# A nanobody against a class I SAM-dependent methyltransferase

The starting design is a 120-residue nanobody that sits against strands and adjoining loops of its target, a class I SAM-dependent methyltransferase from the Terrabacteria group (the sequence may be a single domain). All structures and binding effects described here are predicted by computation, not measured in a laboratory.

Target sequence: MDEIRADFDRIARLSTRERWDHNNHYHRYLLKHAPRRCELALDIGCGAGEFTRLLAARSHRVLALDLSPEMIRIARQCSAGCTNIDYRVADVMQCALEEGAYDCIASIATWHHLPFAEIARKVRRAIRPGGGLLVLDLFQGSRADRVMSALAVPVNIGMRLVRGQGLRVPAEIRAAWDAHGRHDTYLTFAEVRRLCAAELPGAIIRRHFFWRYSLVWRKPAGDAG

Starting nanobody: QVQLQESGGGLVQPGGSLRLSCAASGSISRFFSLGWYRQDPGKGRELVALILSDGFTRYAGSVKGRFTISRDNAKNTVYLEMSSLKPEDTAVYYCNARQIGIDSSESQFWGQGTQVTVSS

Computed backbone of the complex, before any changes:
């Protein structure tokens, strides 16, 4: 977790500006499937708070969690004027969530860092009957797609630190990919479907551009559990 | 190390009222949420009422309009006012407190429970 936190802190400083436009399409897709109004929402892995602010516009209160203190600092700065967002530095796997309390739980680009079955069970318990789960994340694609996901962060950092011609630039890039791969393991789309069938029956899972998937799940209104 | 102790349970006739109290051994102002849960014999635990640090409250649909959660930070006590009680409200009621932060070992605390029985 400390290594993941350090990676996200570095990502936040280097790439925040460049990623806003690519995410807007997916944000609108997720919001289409979100409850129109929420009393209480949770954003797991909120980053700089882009989706958090969209949730806040339709919620009485939003709790937003991220492991990265730097991302939370940025999110608070970007959310000046929003009085209904509670940003916390936290590891969602290490804290108890209020069971049956949330109208909506969302998580973008975070679930691949978490044990899928365990976080799925945790959010299933935390969502109120009739509430919803919205996930957007990556699945294991071709080698080029793994490179693009891993490259957006460590390659940009590595290229700034390359020595001259970078005699072993490809080897350094490969080393960064190998190191990052040990921390960021992506499930195949088939594995995502299997785990959802087990833990989130009735979830709608769709593929999107750039080997992303979305997961939309509604907790049955008559199901207390 | 906060300890929670419930009181105020008992036997009551349908339509009656009870007030549950949950006394904390320390300050409750540090918790993100305080709440009441209940568990029927042979069933899973369900949220009854929740109160956040800013005063926001949330109720299970089955108790909305009949139950009221409140907190008194000066007395370190959480209350559940229950009215128009029904046999379906029979359960063990548990007080719960949660905080959110980096220290995972102390993220939530539970009371021992107090029995509420609604029968004619």
């Amino acid at each position: 977790m400390d290594e993941i936190r350090a990676d996200f802190d570095r990502i936040a400083r280097l790439s925040t500006r460049e990623r806003w436009d690519h995410n807007n399409h997916y944000h609108r897709y997720l919001l289409k499937h979100a409850p129109r109004r929420c009393e209480l929402a949770l954003d797991i892995g909120c980053g700089a708070g882009e989706f958090t602010r969209l949730l806040a516009a339709r919620s009485h209160r939003v709790l937003a969690l991220d492991l990265s203190p730097e991302m939370i600092r940025i999110a608070r700065q970007c959310s000046a004027g929003c009085t209904n967002i509670d940003y916390r530095v936290a590891d969602v796997m290490q804290c108890a969530l209020e069971e049956g309390a949330y109208d909506c739980i969302a998580s973008i680009a975070t679930w691949h860092h978490l044990p899928f079955a365990e976080i799925a069970r945790k959010v299933r318990r935390a969502i109120r009957p009739g509430g919803g789960l919205l996930v957007l994340d990556l699945f294991q694609g071709s080698r080029a797609d793994r490179v693009m996901s891993a490259l957006a962060v460590p390659v940009n950092i590595g290229m700034r630190l390359v020595r001259g011609q970078g005699l072993r630039v490809p080897a350094e890039i490969r080393a960064a990919w190998d190191a990052h791969g040990r921390h960021d393991t992506y499930l195949t789309f088939a594995e995502v479907r299997r785990l959802c069938a087990a833990e989130l029956p009735g979830a709608i899972i769709r593929r999107h551009f750039f080997w992303r998937y979305s997961l939309v799940w509604r907790k049955p209104a008559g199901d207390a559990g | 190390q906060v300890q929670l102790q419930e009181s105020g349970g008992g036997l009551v006739q349908p339509g009656g009222s009870l007030r549950l109290s949950c006394a904390a051994s320390g300050s409750i102002s540090r918790f993100f949420s305080l709440g009441w849960y209940r568990q029927d014999p042979g069933k899973g635990r369900e949220l009854v009422a929740l109160i956040l640090s800013d005063g926001f409250t949330r109720y299970a649909g089955s108790v909305k309009g009949r139950f009221t959660i409140s907190r008194d930070n000066a007395k370190n006590t959480v209350y559940l006012e229950m009215s128009s009680l029904k046999p379906e409200d029979t359960a063990v009621y548990y007080c719960n407190a949660r905080q959110i932060g980096i220290d995972s070992s102390e993220s939530q605390f539970w009371g021992q429970g107090t029995q509420v029985t609604v029968s004619s």

Numbering is sequential along each chain and follows no antibody scheme. The binder's CDR2 meets a charged patch, where D54 pairs with target R61, R58 pairs with target E39 and D103, and F56 rests against target E39 and H60. CDR1 touches target L63 and E98, while CDR3 runs along target R88, V89 and C95 through E98. Framework residues Y37 and L47 meet target E99 and A101, respectively.

Each candidate is compared with the baseline, the best design up to that point.

## 1. F32L+F56R

Against the target, F32L+F56R makes for a worse predicted binder. The nanobody settles into a different pose. Binder F32 in CDR1 lay against target L63 and E98, whereas the leucine meets target L40 and R61. In CDR2, the new arginine forms a salt bridge with target E39 but gives up the ring's packing against E39 and H60. The charge pair apparently does not repay the loss of two aromatic side chains, and the starting design remains the baseline.

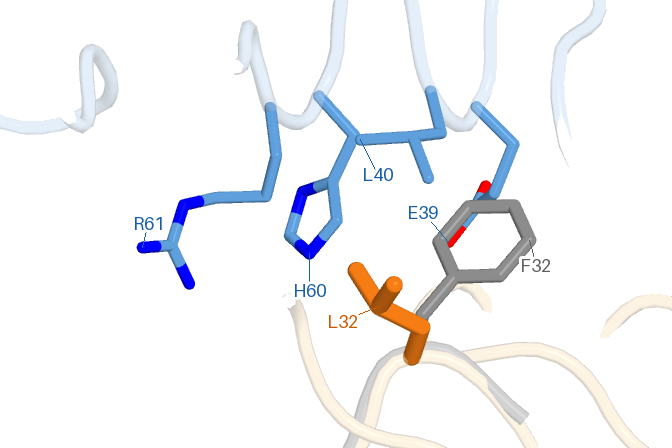
F32L near target E39, L40, H60 and R61, with the old binder laid onto the new pose, the old side chain in gray, the new in orange and target residues in blue. The close-ups each come from a single predicted structure, whose polar contacts are dashed; only those that persist from model to model count as bonds in the text.

## 2. L50G+F56L

Compared with the baseline, the L50G+F56L variant is predicted to bind far more weakly. It cannot be placed reliably on the target, so its contacts are unknown. Glycine removes the CDR2 side chain that leaned on target E98, and leucine replaces the flat ring beside target E39 and H60. Both reduce packing surface, a plausible cause of the loss. Neither is kept.

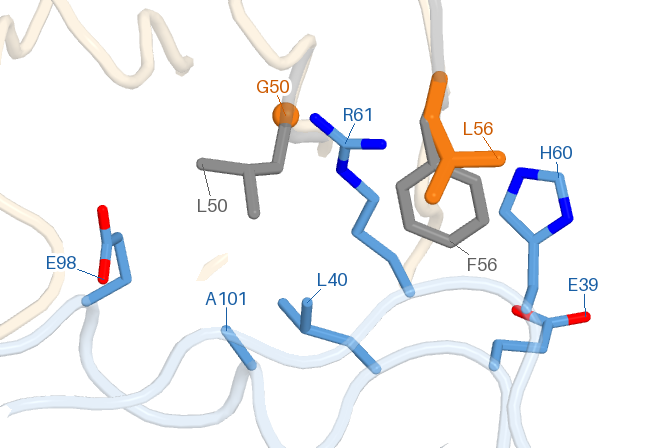
F56L and L50G laid onto the earlier design's pose, with target E39, H60, R61 and E98.

## 3. F56Y+R58Y

The predicted binding call for F56Y+R58Y is a large loss, and the baseline stands. No dependable pose emerges. Tyrosine preserves the ring at binder position 56, but at 58 it cannot reproduce arginine's salt bridges with target E39 and D103. Binder R58 also donated a hydrogen bond to the backbone of target A101. Its removal is the likelier cause, although the substitutions are not tested separately.

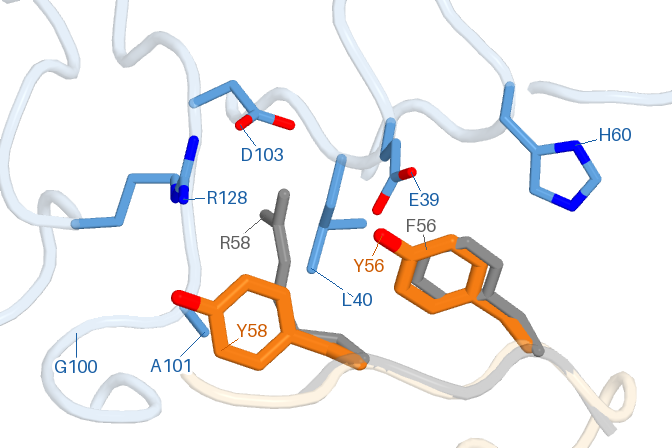
R58Y and F56Y laid onto the earlier design's pose, with target E39, H60, A101 and D103.

## 4. S33N+F56W+R58D

S33N+F56W+R58D is expected to make a far worse binder and is set aside. Its placement is uncertain. Asparagine replaces the CDR1 serine that hydrogen-bonded to target E98, and tryptophan enlarges the ring at binder position 56. Aspartate at 58 puts a negative charge where arginine paired with target E39 and D103. Repulsion there could explain the result, which says little about the other two substitutions.

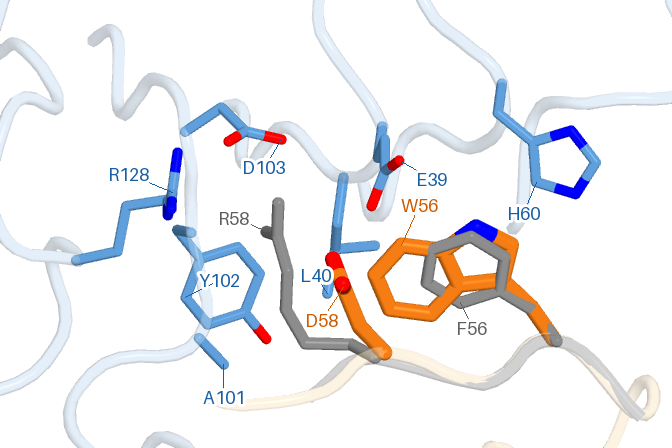
R58D and F56W laid onto the earlier design's pose, with target E39, H60, A101 and D103.

## 5. I102L+Q108E

The I102L+Q108E variant binds far more weakly than the baseline in the prediction, and is dropped. Both substitutions lie in CDR3, where binder I102 touched target V89 and binder Q108 touched target A96. One shifts a side chain's branch point and the other adds a negative charge at nearly constant size. The variant has no trustworthy pose, and the old contacts do not explain so large an effect.

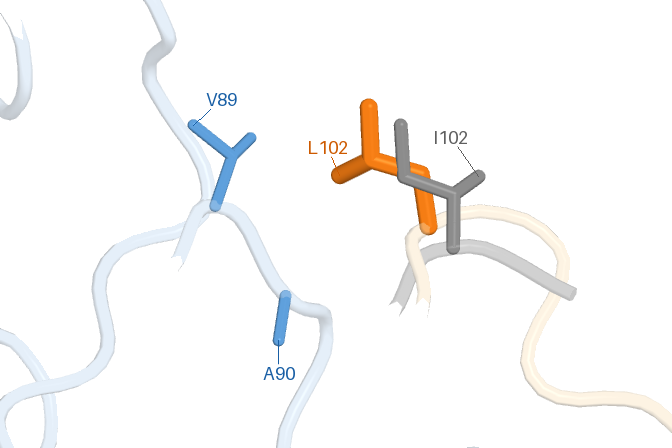
I102L beside target V89 and A90.

## 6. F56L+I102L

For F56L+I102L, the computed verdict is a large loss, leaving the baseline unchanged. Again the binding position is unresolved. The binder loses its aromatic face against target E39 and H60, while its side chain next to target V89 changes shape but stays hydrophobic. Ring removal recurs from candidates 1 and 2, but either substitution could contribute.

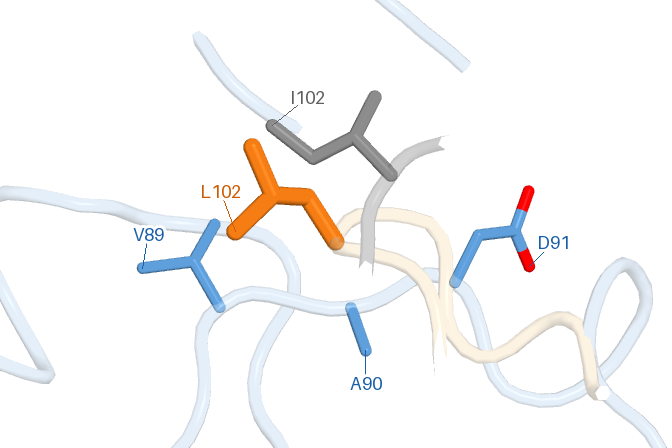
I102L laid onto the earlier design's pose, with target V89, A90 and D91.

## 7. D54T+R58K+I100A

Against the target, D54T+R58K+I100A makes for a far worse predicted binder, with no well-defined pose. Threonine lacks the charge that paired binder D54 with target R61. Lysine keeps the charge at 58 but lacks arginine's broad guanidinium group, which can engage several partners at once. Alanine removes most of the CDR3 side chain that met target L63 and R88. Any of these could matter, and none is retained.

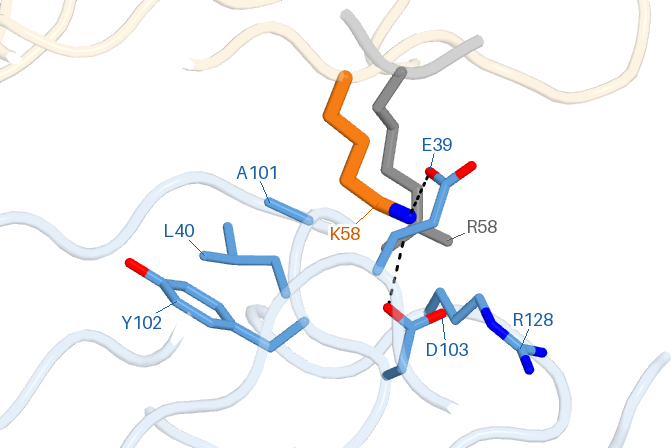
R58K beside target E39, A101, D103 and R128.

## 8. R58D+G101F

Relative to the baseline, R58D+G101F is modelled as binding far more weakly and is discarded. No convincing placement is found. Aspartate again reverses the binder's charge opposite target E39 and D103. Binder G101 in CDR3 only grazed target V89 and A90, but phenylalanine adds bulk and restricts the backbone, so it may also disturb the loop.

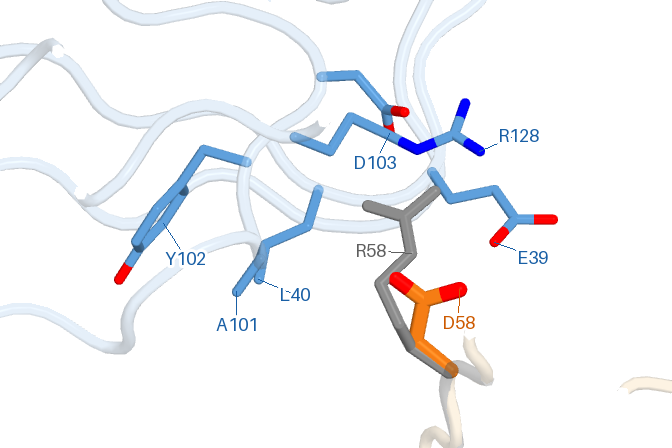
R58D laid onto the earlier design's pose, with target E39, A101, D103 and R128.

## 9. R58E+S107R

The predicted call for R58E+S107R is a large loss, so the baseline holds. The pose is undetermined. Glutamate reaches farther than aspartate but presents the same negative charge to target E39 and D103. Positive target R128 is nearby, yet nothing suggests that it compensates. In CDR3, a bulky arginine may also crowd the spot where binder S107 touched target C95 and hydrogen-bonded to the backbone of target A96.

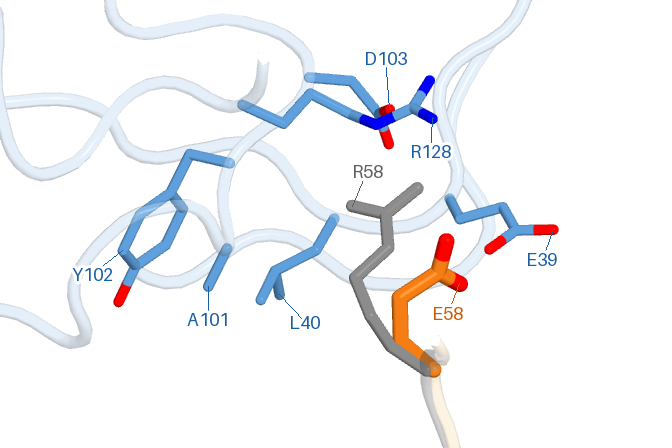
R58E laid onto the earlier design's pose, with target E39, A101, D103 and R128.

## 10. L50V+F56L+S104A

L50V+F56L+S104A yields a far worse binder by prediction and is not carried forward. It has no reliable fit to inspect. Valine shortens the binder's reach toward target E98, and leucine again removes the ring beside target E39 and H60. Binder S104 in CDR3 only brushed target Q94, so reduced CDR2 packing seems the more likely explanation.

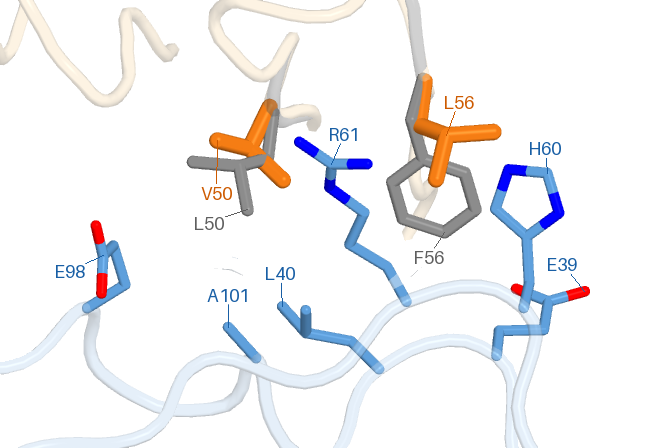
F56L and L50V laid onto the earlier design's pose, with target E39, H60, R61 and E98.

## 11. F56Q+S104N

Set against the baseline, the F56Q+S104N variant is expected to bind far more weakly, and the starting design stays in place. Its position on the target is unclear. Asparagine enlarges a binder residue that had little contact, while glutamine puts a flexible polar chain where the ring met target E39 and H60. That patch seems to favor a broad packing surface despite its polarity.

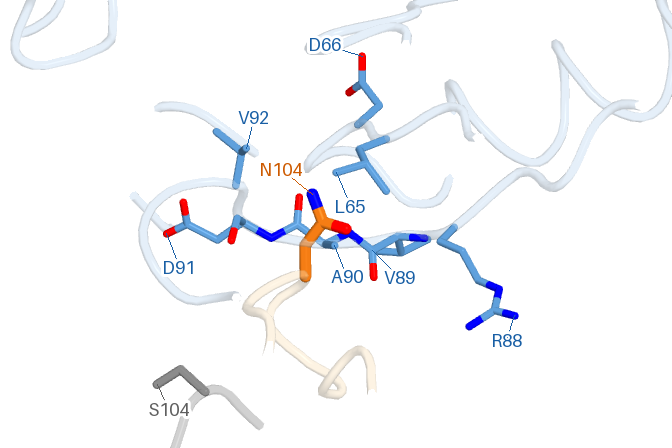
S104N laid onto the earlier design's pose, with target R88, V89, A90 and D91.

## 12. L34M+R98S

The binding call for L34M+R98S is a predicted gain, and this candidate becomes the baseline. Binder position 34 in CDR1 makes no persistent target contact with either side chain. In CDR3, binder R98 lay against target A96, L97 and E98, whereas the serine hydrogen-bonds to target E98.

Elsewhere, binder F56 gains contact with target R61, binder I100 reaches target C95, and framework K64 forms a salt bridge with target E39. Binder F32 loses its contact with target E98. Removing the long arginine may let the surfaces settle together, although methionine could also help from within the nanobody.

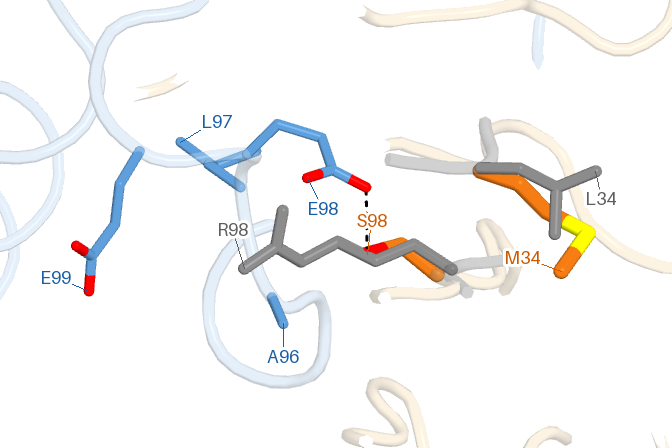
R98S and L34M, with target A96, L97, E98 and E99.

## 13. I102L+Q108E

On the new baseline, I102L+Q108E makes for a better predicted binder, and both substitutions are kept. Binder I102 now touches target V89 and A90, and leucine extends that contact to target D91. Binder E108 keeps the glutamine's contact with target A96 and adds a salt bridge to target R125, on a helix. Binder S53 also gains a hydrogen bond to target R88.

The same pair fared far worse in candidate 5. The only difference in sequence is L34M+R98S, which perhaps seats CDR3 so that these contacts can form. A substitution's value can depend on the rest of the binder.

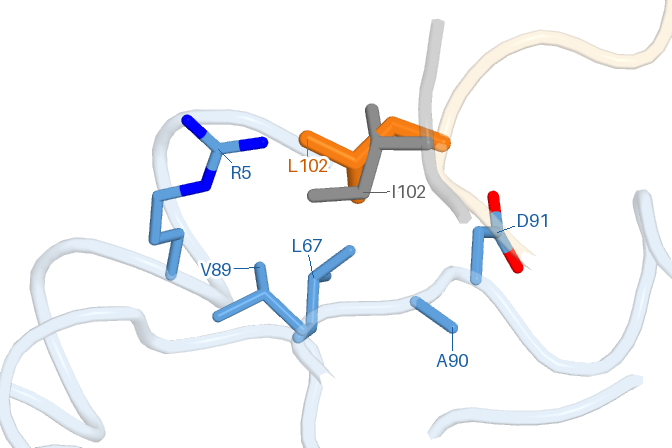
I102L beside target L67, V89, A90 and D91.

## 14. F56L+R58P+I100P

The F56L+R58P+I100P variant is computed to bind far more weakly than the baseline and is rejected. It cannot be positioned with confidence. Leucine replaces a binder ring that now spans target E39, L40, H60 and R61. Proline at 58 cannot form the salt bridges to target E39 and D103, and proline at 100 replaces the side chain against target R88 and C95. Both prolines also constrain the backbone, so several causes are possible.

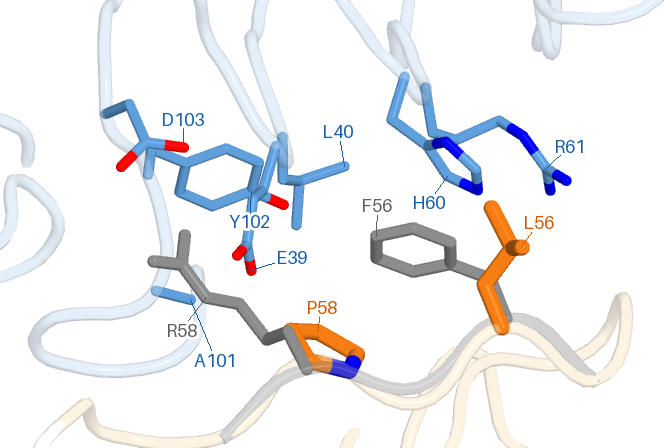
F56L and R58P laid onto the earlier design's pose, with target E39, H60, R61 and D103.

## 15. S53H+F56W+I100F

The predicted call for S53H+F56W+I100F is a gain, and all three are adopted. In CDR2, histidine keeps the serine's hydrogen bond to target R88 and also touches and hydrogen-bonds to target D86. Tryptophan covers the same target residues as phenylalanine with a larger ring, suggesting that its size was not the main problem in candidate 4. In CDR3, binder F100 leaves target R88 and lies against target L63, L65, C95, L97 and E98, a largely hydrophobic surface suited to an aromatic ring.

Binder F32 gains contact with target D86, and binder R58 adds packing against target E39. Meanwhile, target E98 loses its hydrogen bonds from binder Y37 and S98 and its contact with binder L50. The added packing plausibly outweighs these losses, but no single substitution can be credited.

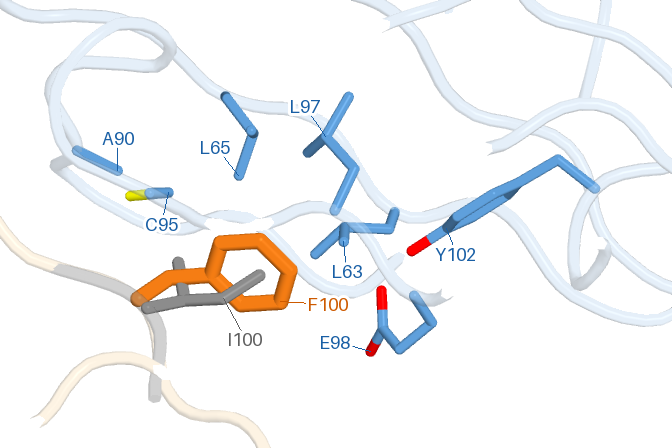
I100F beside target L63, L65, C95, L97 and E98.

## The resulting design

Candidate 15 is the best overall, carrying L34M+S53H+F56W+R98S+I100F+I102L+Q108E. It is predicted to bind far better than the starting design, and its interface is modelled with confidence.

Final nanobody: QVQLQESGGGLVQPGGSLRLSCAASGSISRFFSMGWYRQDPGKGRELVALILHDGWTRYAGSVKGRFTISRDNAKNTVYLEMSSLKPEDTAVYYCNASQFGLDSSESEFWGQGTQVTVSS

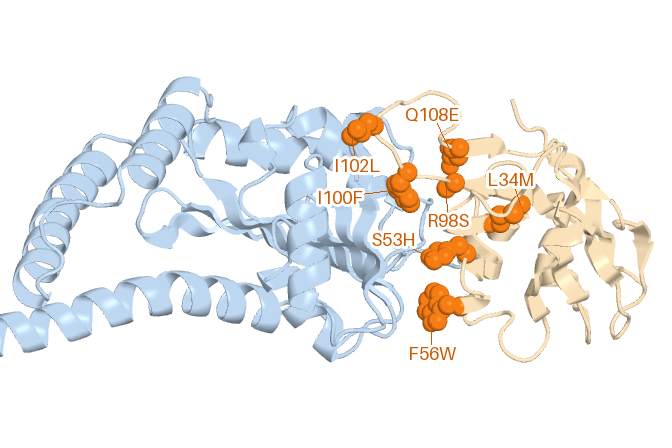
The whole final complex, with the target in pale blue, the binder in pale orange and side chains that differ from the start as orange spheres.

## What this target wants from a binder

In CDR2, the predictions favor arginine at 58, facing target E39 and D103, and an aromatic ring at 56, across target E39, L40, H60 and R61. Around them, binder H53 hydrogen-bonds to target D86 and R88, binder D54 pairs with target R61, and framework K64 pairs with target E39. In CDR1, the best design retains F32 against target L63 and S33 bonded to target E98.

In CDR3, the favored combination is a small polar residue at 98, phenylalanine at 100 against the patch around target L63, L65 and L97, leucine at 102 beside target V89, and glutamate at 108 opposite target R125. The last two are predicted to help only with L34M+R98S present.

The predictions argue against replacing binder R58, especially with an acid, and against a nonaromatic residue at 56. Every candidate doing either fares worse, as do those that shrink binder position 50 or 100. Because substitutions always come in groups, these are recurring patterns rather than isolated effects.